User: A small serine near the end of a helix marks the site where a 71-residue minibinder is modelled against transcription factor Adf-1 from Myrmicinae.

Target: MSDIDDNDNIDIDDEVLIAIVQQNPCLYAKSDANYKDHKVKEMKWKTISESLNCTADEAKKRWDSLRSQFSRKLRQQKMQPSGSGVIPEWPLMSCMSFLKSHIQNRKYVYI

Starting binder: SYAGKIIDKLRPIMERLKPSKESREKFEAIAQAIYDNAGDPKKVEELLGELFNAFIAGVDKQIAADEAANQ

Predicted structure:
């Protein structure tokens, strides 16, 4: 059975990670009072890493990966509404949907 | 159910963190409320948020305790 990861940074439960981040808006919402506060955000990542039994760097890396995947899947929906290929709905789309209001349209590039 | 799966995932994490009696009782009370409201998906979703908040508060308490012992 190939359900065992052979790299040692993968035992993070994505659904739990996403749900805890959702409860901590300073990690994703620019309007949050602590969005620019690195100390508060590091405290939140410590909470997450303790909950997931991983390092803060592993949790951040996984979150960055998931957020990037979500952004790509969301753009993919908008650019290919039909006709070029059927892409199954990404399994984490619904639980990450809270990010829709915090992700800008990427039609213009400034960085 | 999805909510039952989440409760089953969080409970062993909560136990690893050696929660206070108050924290354990709060977690289990919310879990019971989820079971009692299984027929109301909107209420279940609200209670899951409460469950995660109670869980996070317990983790924060443990982190603060560990930092105090380390000082």
């Amino acid at each position: 059975m190939s359900d065992i990861d052979d790299n040692d940074n993968i035992d993070i439960d994505d659904e739990v990670l996403i749900a805890i981040v959702q409860q901590n808006p300073c990690l994703y919402a620019k309007s949050d009072a602590n969005y620019k506060d690195h100390k508060v955000k590091e405290m939140k990542w410590k909470t997450i890493s303790e909950s997931l039994n991983c390092t803060a760097d592993e949790a951040k890396k996984r979150w960055d990966s998931l957020r990037s995947q979500f952004s790509r899947k969301l753009r993919q929906q908008k650019m290919q509404p039909s006709g070029s290929g059927v892409i199954p709905e990404w399994p984490l789309m619904s639980c990450m949907s809270f990010l829709k209001s915090h992700i800008q349209n990427r039609k213009y590039v400034y960085i | 159910s999805y909510a039952g799966k989440i409760i089953d995932k969080l409970r062993p994490i909560m136990e690893r963190l050696k929660p206070s009696k108050e924290s354990r009782e709060k977690f289990e009370a919310i879990a019971q409320a989820i079971y009692d409201n299984a027929g109301d998906p909107k209420k279940v979703e609200e209670l899951l948020g409460e469950l995660f908040n109670a869980f996070i508060a317990g983790v924060d308490k443990q982190i603060a305790a560990d930092e105090a012992a380390n000082q």

How do the two fit together?

Advisor: Every structure and every effect on binding here is a computed judgement of a predicted interface, with nothing measured. That serine, target Ser51, lies against binder Ile13 and Phe55, and its backbone takes a hydrogen bond from binder Arg16. Helix 1 of the binder also pairs Lys5 and Lys9 with the target's acidic patch at Asp13 and Glu15. Helix 3 covers target Ala19, Ile20 and Gln23, then Lys46, Thr47 and Glu50. Each variant is compared with its parent, the best design so far.

User: Is the V59L variant a stronger or weaker binder than the parent?

Advisor: Much weaker, by prediction. Binder Val59, on helix 3, rests against target Thr47, and with leucine no reliable complex emerges. The longer side chain may not fit where the helices meet.

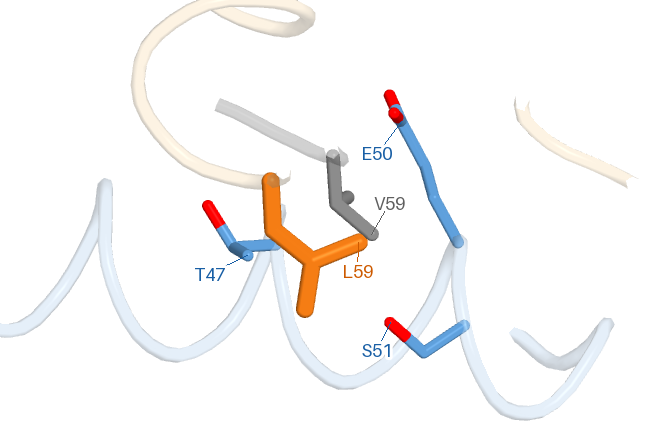
V59L is shown with the old side chain gray, the new one orange, and target Thr47, Glu50 and Ser51 blue. The close-ups each come from a single predicted structure, whose polar contacts are dashed; only those that persist from model to model count as bonds in the text.

User: With R16L and F55L, does the binder become less sticky toward the target?

Advisor: Yes, far less sticky in the model. Binder Arg16 bonds to the backbone of target Ser51 and leans on target Asn53, while binder Phe55 covers the same serine. The variant cannot be placed with confidence. Leucine offers neither a side-chain hydrogen bond nor a broad ring, so either loss could matter.

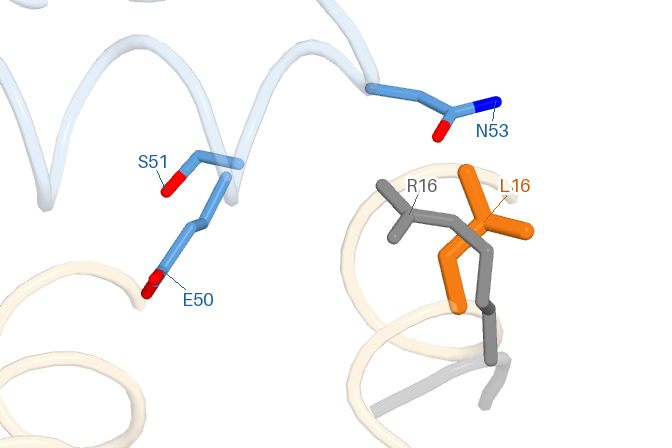
R16L is shown beside target Glu50, Ser51 and Asn53.

User: Would a variant with I13T and V59S outcompete the parent?

Advisor: No, it is predicted to lose heavily. Binder Ile13 and Val59 give nonpolar cover to target Ser51 and Thr47, and without them the docking is uncertain. Smaller, polar side chains probably seal this surface poorly, though their effects cannot be separated.

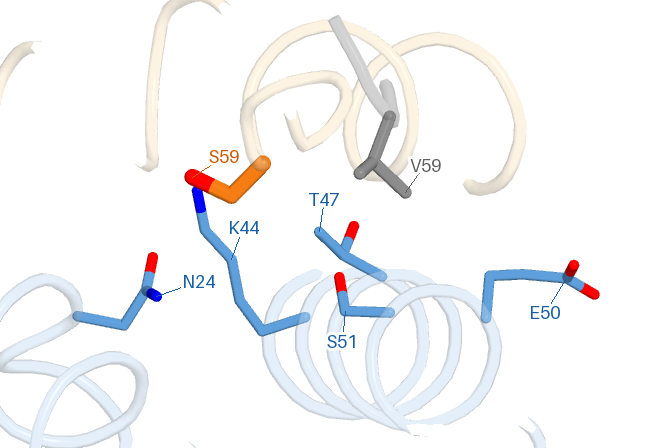
V59S is laid onto the parent's pose, near target Lys44, Thr47 and Ser51.

User: Tell me what K5R does to affinity.

Advisor: It raises predicted affinity, so Arg5 enters the parent. Both lysine and arginine at this helix 1 position form a salt bridge with target Glu15. The contacts alone don't explain the gain, but arginine's broad charged group may meet the carboxylate more favorably.

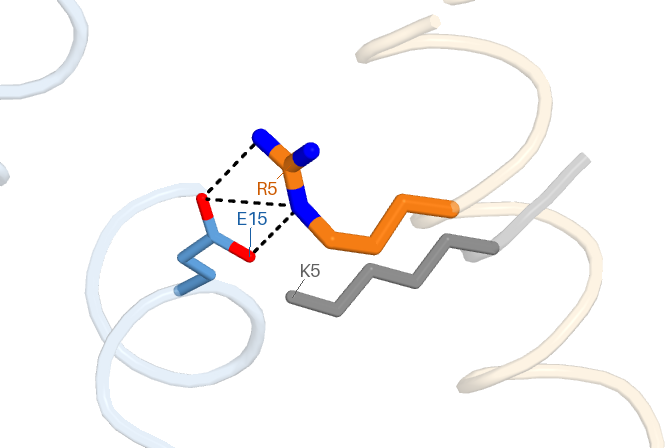
K5R is shown with target Glu15.

User: Does F55D give better affinity than the parent has?

Advisor: No, far poorer computed affinity. Binder Phe55 lies over target Ser51, whereas aspartate keeps no lasting contact. Losing the ring and bringing a water-seeking charge to the interface are both likely costs.

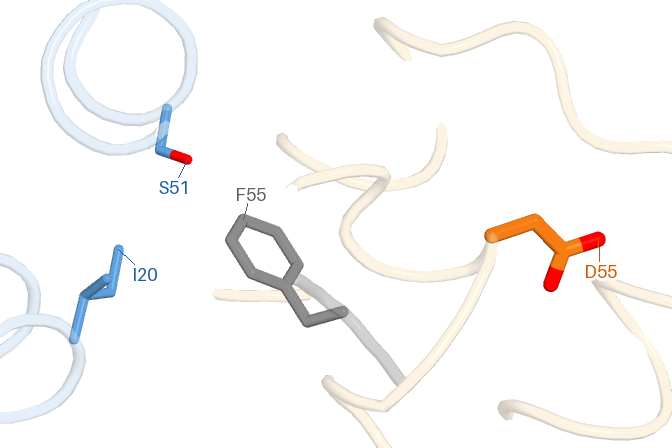
F55D is laid onto the parent's pose, with target Ile20 and Ser51.

User: Is the variant with I6V and I63M stronger or weaker?

Advisor: Weaker, as modelled. Binder Ile6 only grazes target Glu15, and valine loses that touch. On helix 3, Met63 keeps isoleucine's contacts with target Lys46 and Glu50 and adds Thr47. These small differences don't explain the decline or show which replacement causes it.

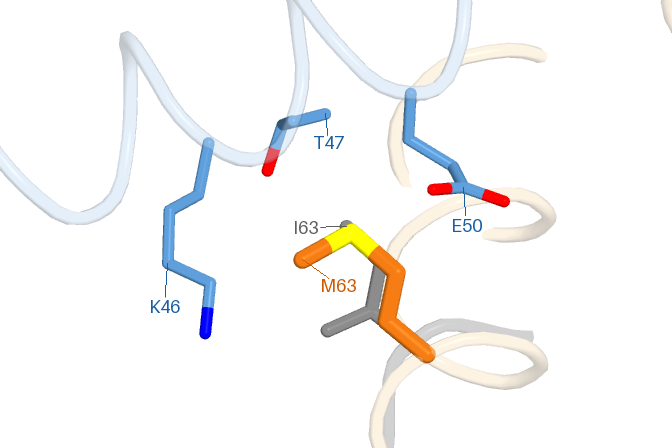
I63M is shown with target Lys46, Thr47 and Glu50.

User: Does V59D make the binder less sticky?

Advisor: Yes, it is expected to be much less sticky. Aspartate gives up valine's contact with target Thr47, and the binder shifts. Its Ile6 now meets target Glu15, but its Leu10, Phe55 and Ile56 leave target Val16, Ser51 and Gln23, respectively. Together with the leucine and serine variants, this suggests that position 59 needs something both compact and nonpolar.

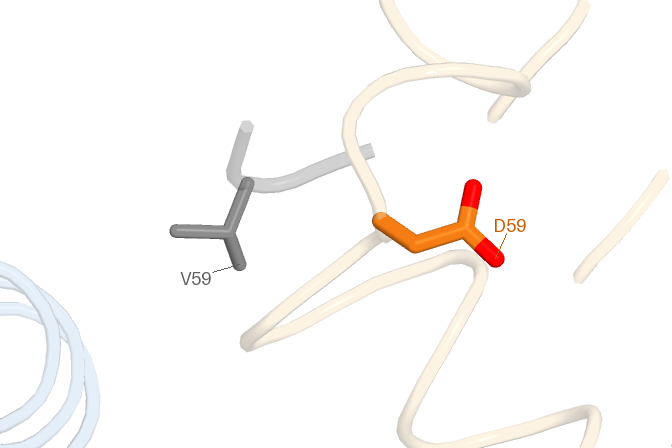
V59D is shown with the parent binder laid onto the new pose and no target residue near enough to draw.

User: Would I56F with I63L outcompete the parent?

Advisor: Yes, the prediction suggests it would, and both replacements are carried forward. Binder Phe56 keeps isoleucine's contacts with target Ile20 and Gln23 and also reaches Thr47. Binder Leu63 sits on target Lys46 and Glu50 as isoleucine does, while binder Leu10 loses target Val16. A ring spanning both target helices may help, but neither replacement is tested alone.

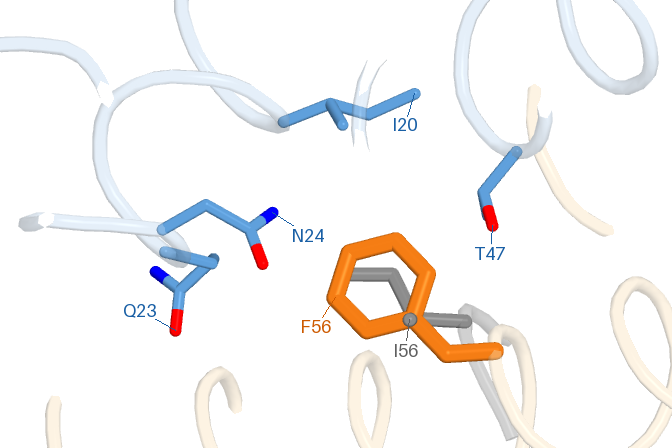
I56F is shown among target Ile20, Gln23, Asn24 and Thr47.

User: What do L17H and D60Y do to affinity?

Advisor: They sharply lower it in the prediction. Binder Asp60 hydrogen-bonds to target Thr47, which tyrosine merely brushes, and His17 on helix 1 only skims target Glu50 and Ser51. Binder Tyr2 gains target Cys95, but binder Arg16, Phe56 and Val59 lose their holds on the target's Glu50 backbone, Gln23 and Thr47. Trading a short hydrogen-bond acceptor for a bulky ring is a plausible cause, though histidine may contribute.

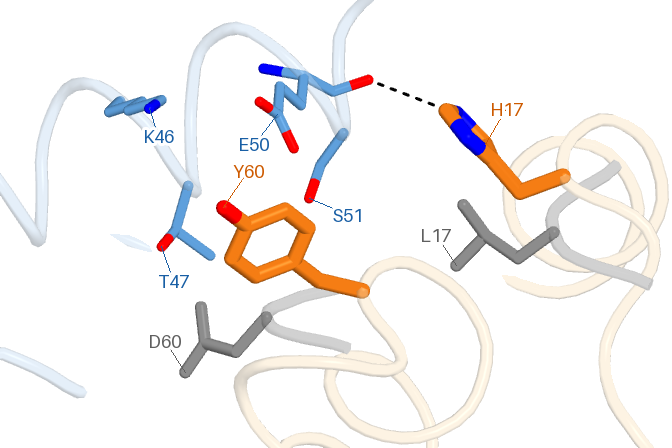
D60Y and L17H are shown with target Lys46, Thr47, Glu50 and Ser51.

User: Do R5E and I13L give better affinity than the parent has?

Advisor: No, poorer predicted affinity. Binder Glu5 puts a negative charge beside target Glu15 in place of a salt bridge. Binder Leu13 lightly touches target Val16, Ser51 and Leu52, where isoleucine sits firmly on the serine. Binder Val59 gains contact with that serine, but Arg16 loses its bond to the serine's backbone. Repulsion and looser packing could both be involved.

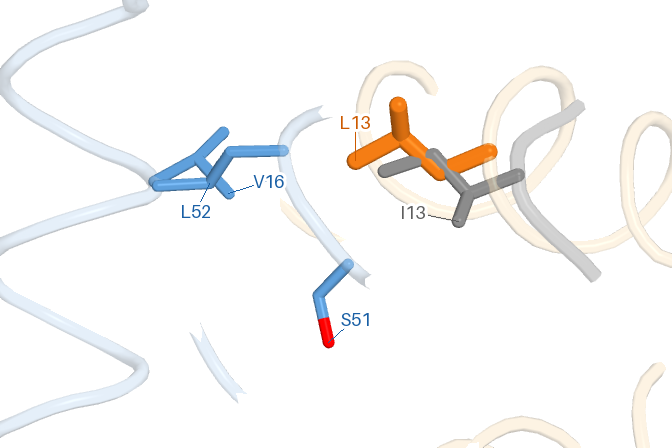
I13L is shown with target Val16, Ser51 and Leu52.

User: Is F55T a stronger or weaker binder?

Advisor: Far weaker, in the model. Threonine at binder position 55 fails to hold target Ser51, and neighboring Phe56 picks up the serine while leaving target Gln23. Since threonine is uncharged, the missing ring looks like the common problem with the leucine and aspartate variants.

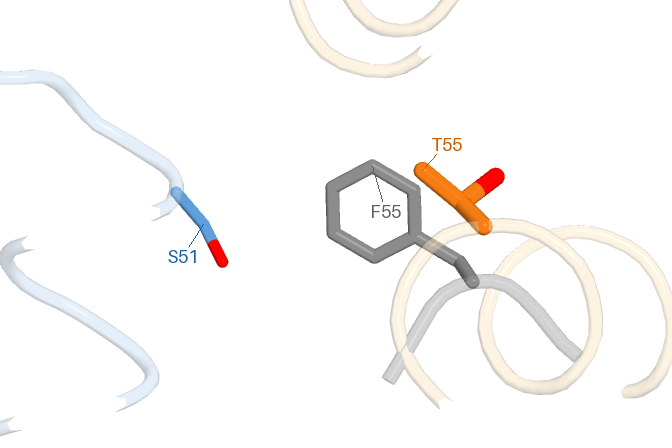
F55T is shown beside target Ser51.

User: With R16H and D66P, does the binder become less sticky?

Advisor: Yes, by a large predicted margin. Binder Arg16 bonds to the backbone of target Glu50 and Ser51, while the shorter histidine finds no stable partner. Binder Val59 also loses contact with target Glu50. Replacing binder Asp66 removes a like charge near that glutamate, but any benefit is presumably outweighed by the lost bonds, by proline straining helix 3, or by both.

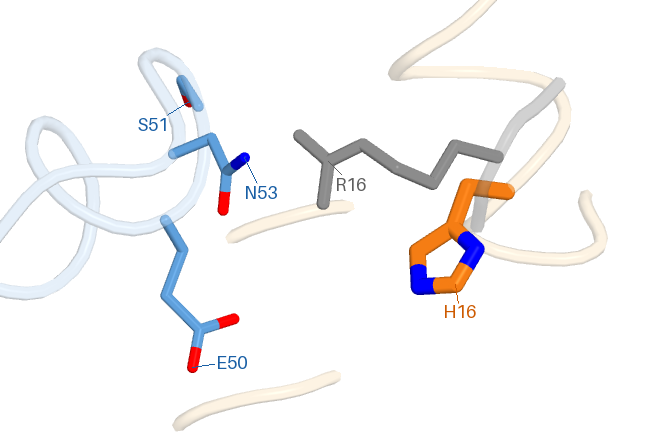
R16H is shown with target Glu50, Ser51 and Asn53.

User: Would F52V with L63I outcompete the parent?

Advisor: Yes, it is expected to, and it becomes the parent. Binder Val52 touches target Ala19, Ile20 and Gln23 just as phenylalanine does, and the restored Ile63 adds target Thr47 to Lys46 and Glu50. Binder Asn53 now lies against target Gln23 and hydrogen-bonds to it, as binder Phe56 leaves it. Binder Tyr2 reaches target Cys95, and binder Asp66 no longer sits close to target Glu50. The smaller valine may let its neighbors settle, though the credit belongs to the pair.

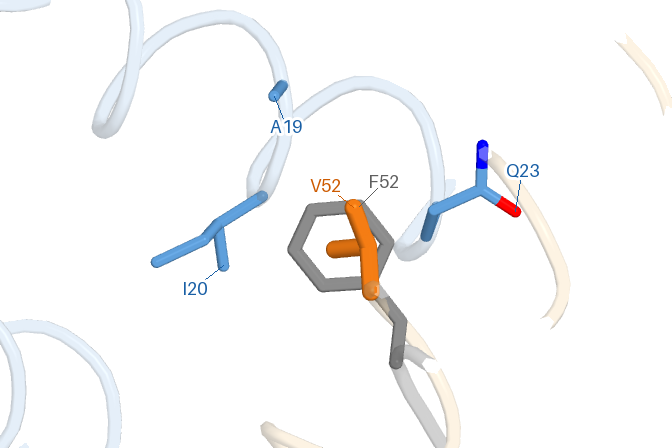
F52V is shown with target Ala19, Ile20 and Gln23.

User: Tell me what D60P does to affinity.

Advisor: It greatly lowers computed affinity. Proline still touches target Thr47 but cannot make aspartate's hydrogen bond. Binder Asn53 also lets go of target Gln23, and binder Phe55 of target Ser51. The missing bond and a distorted helix 3 probably both count.

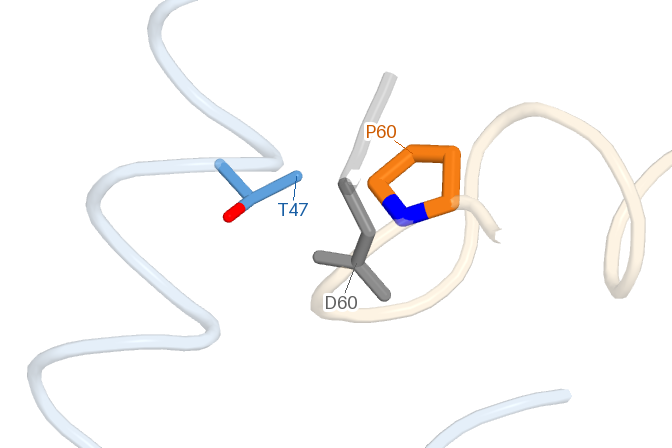
D60P is shown at target Thr47, with the parent binder laid onto the new pose.

User: Do E15V, P19V, S23T and F56I together give the binder better affinity?

Advisor: Yes, better predicted affinity, and all four are kept. Binder positions 15, 19 and 23, in helix 1, a loop and helix 2, have no persistent target contact before or after. In this parent, Phe56 spreads over target Ile20, Asn24, Lys44, Thr47 and Ile48, whereas isoleucine returns to Ile20 and Gln23. Binder Leu10 regains target Val16, while binder Asp60 and Ile63 lose packing against target Thr47. The contacts don't clearly explain the gain, and the other three replacements could act through the binder's fold.

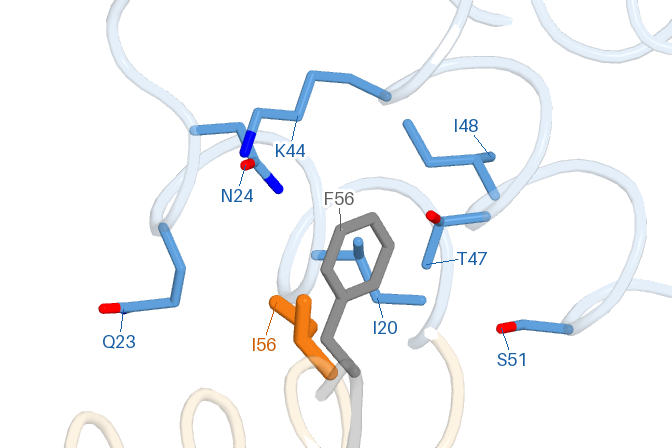
F56I is shown among target residues including Ile20, Gln23, Asn24 and Thr47.

User: Is I6T stronger or weaker than the parent?

Advisor: Neither, it is modelled as about on par, so the parent stays. Binder Ile6 rests on target Glu15 here, and threonine drops that contact, which suggests it contributes little.

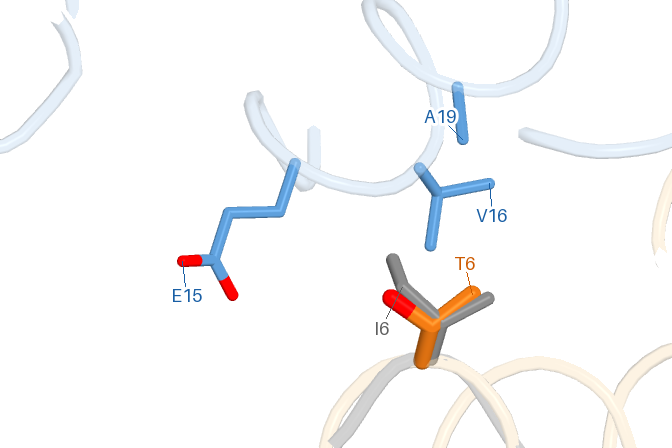
I6T is shown near target Glu15, Val16 and Ala19.

User: Do I13Q and L17Y make the binder less sticky?

Advisor: Yes, less sticky by prediction. Binder Tyr17 keeps leucine's contact with target Glu50 and adds hydrogen bonds to its side chain and backbone. However, binder Gln13 scarcely reaches target Ser51, binder Arg16 loses its bond to that serine's backbone, and binder Ile56 leaves target Gln23. The new bonds apparently don't repay those losses, though neither replacement is isolated.

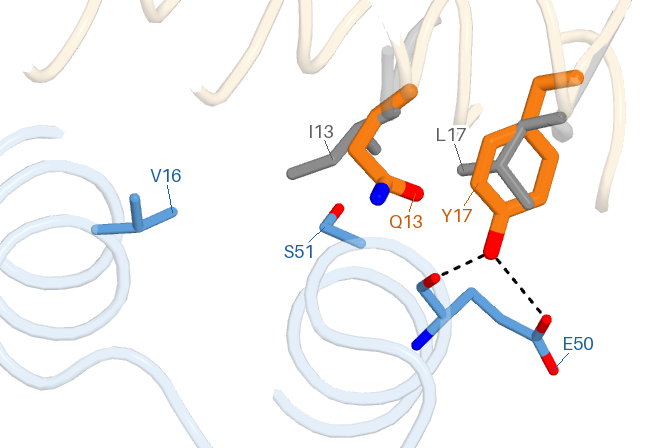
L17Y and I13Q are shown with target Val16, Glu50 and Ser51.

User: Which design comes out best overall?

Advisor: The one carrying K5R, E15V, P19V, S23T and F52V, with positions 56 and 63 back at isoleucine. It is predicted to bind far better than the start, with a confidently modelled interface.

Its sequence: SYAGRIIDKLRPIMVRLKVSKETREKFEAIAQAIYDNAGDPKKVEELLGELVNAFIAGVDKQIAADEAANQ

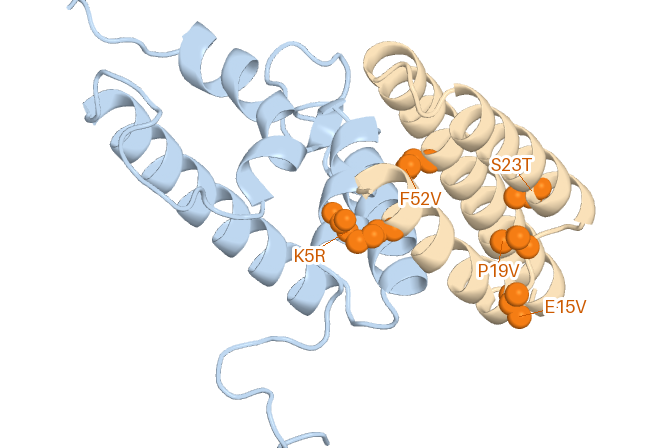
The final complex shows the target in pale blue and the binder in pale orange, with side chains that differ from the start as orange spheres.

User: What does this target want from a binder?

Advisor: The predictions favor close nonpolar cover over target Thr47 and Ser51, bordered by hydrogen bonds. The clearest evidence is on binder helix 3, for an aromatic Phe55 over the serine, a compact Val59 against the threonine, and Asp60 bonding to that threonine. On helix 1, Ile13 and the long, backbone-binding Arg16 also appear preferred, though they are only ever replaced in pairs with other positions.

The target's acidic Asp13 and Glu15 suit positive partners, with arginine favored over lysine at binder position 5 and Lys9 alongside. Binder Val52 and Ile56 suffice to cover target Ala19, Ile20 and Gln23, with binder Asn53 bonding to the glutamine. Binder Ile63 and Glu67 meet target Lys46 through packing and a salt bridge.

The predictions argue against losing the ring at binder position 55, adding bulk or polarity at 59, and placing proline at 60. Less directly, they disfavor a negative charge facing target Glu15, and new contacts gained at the expense of those around target Ser51.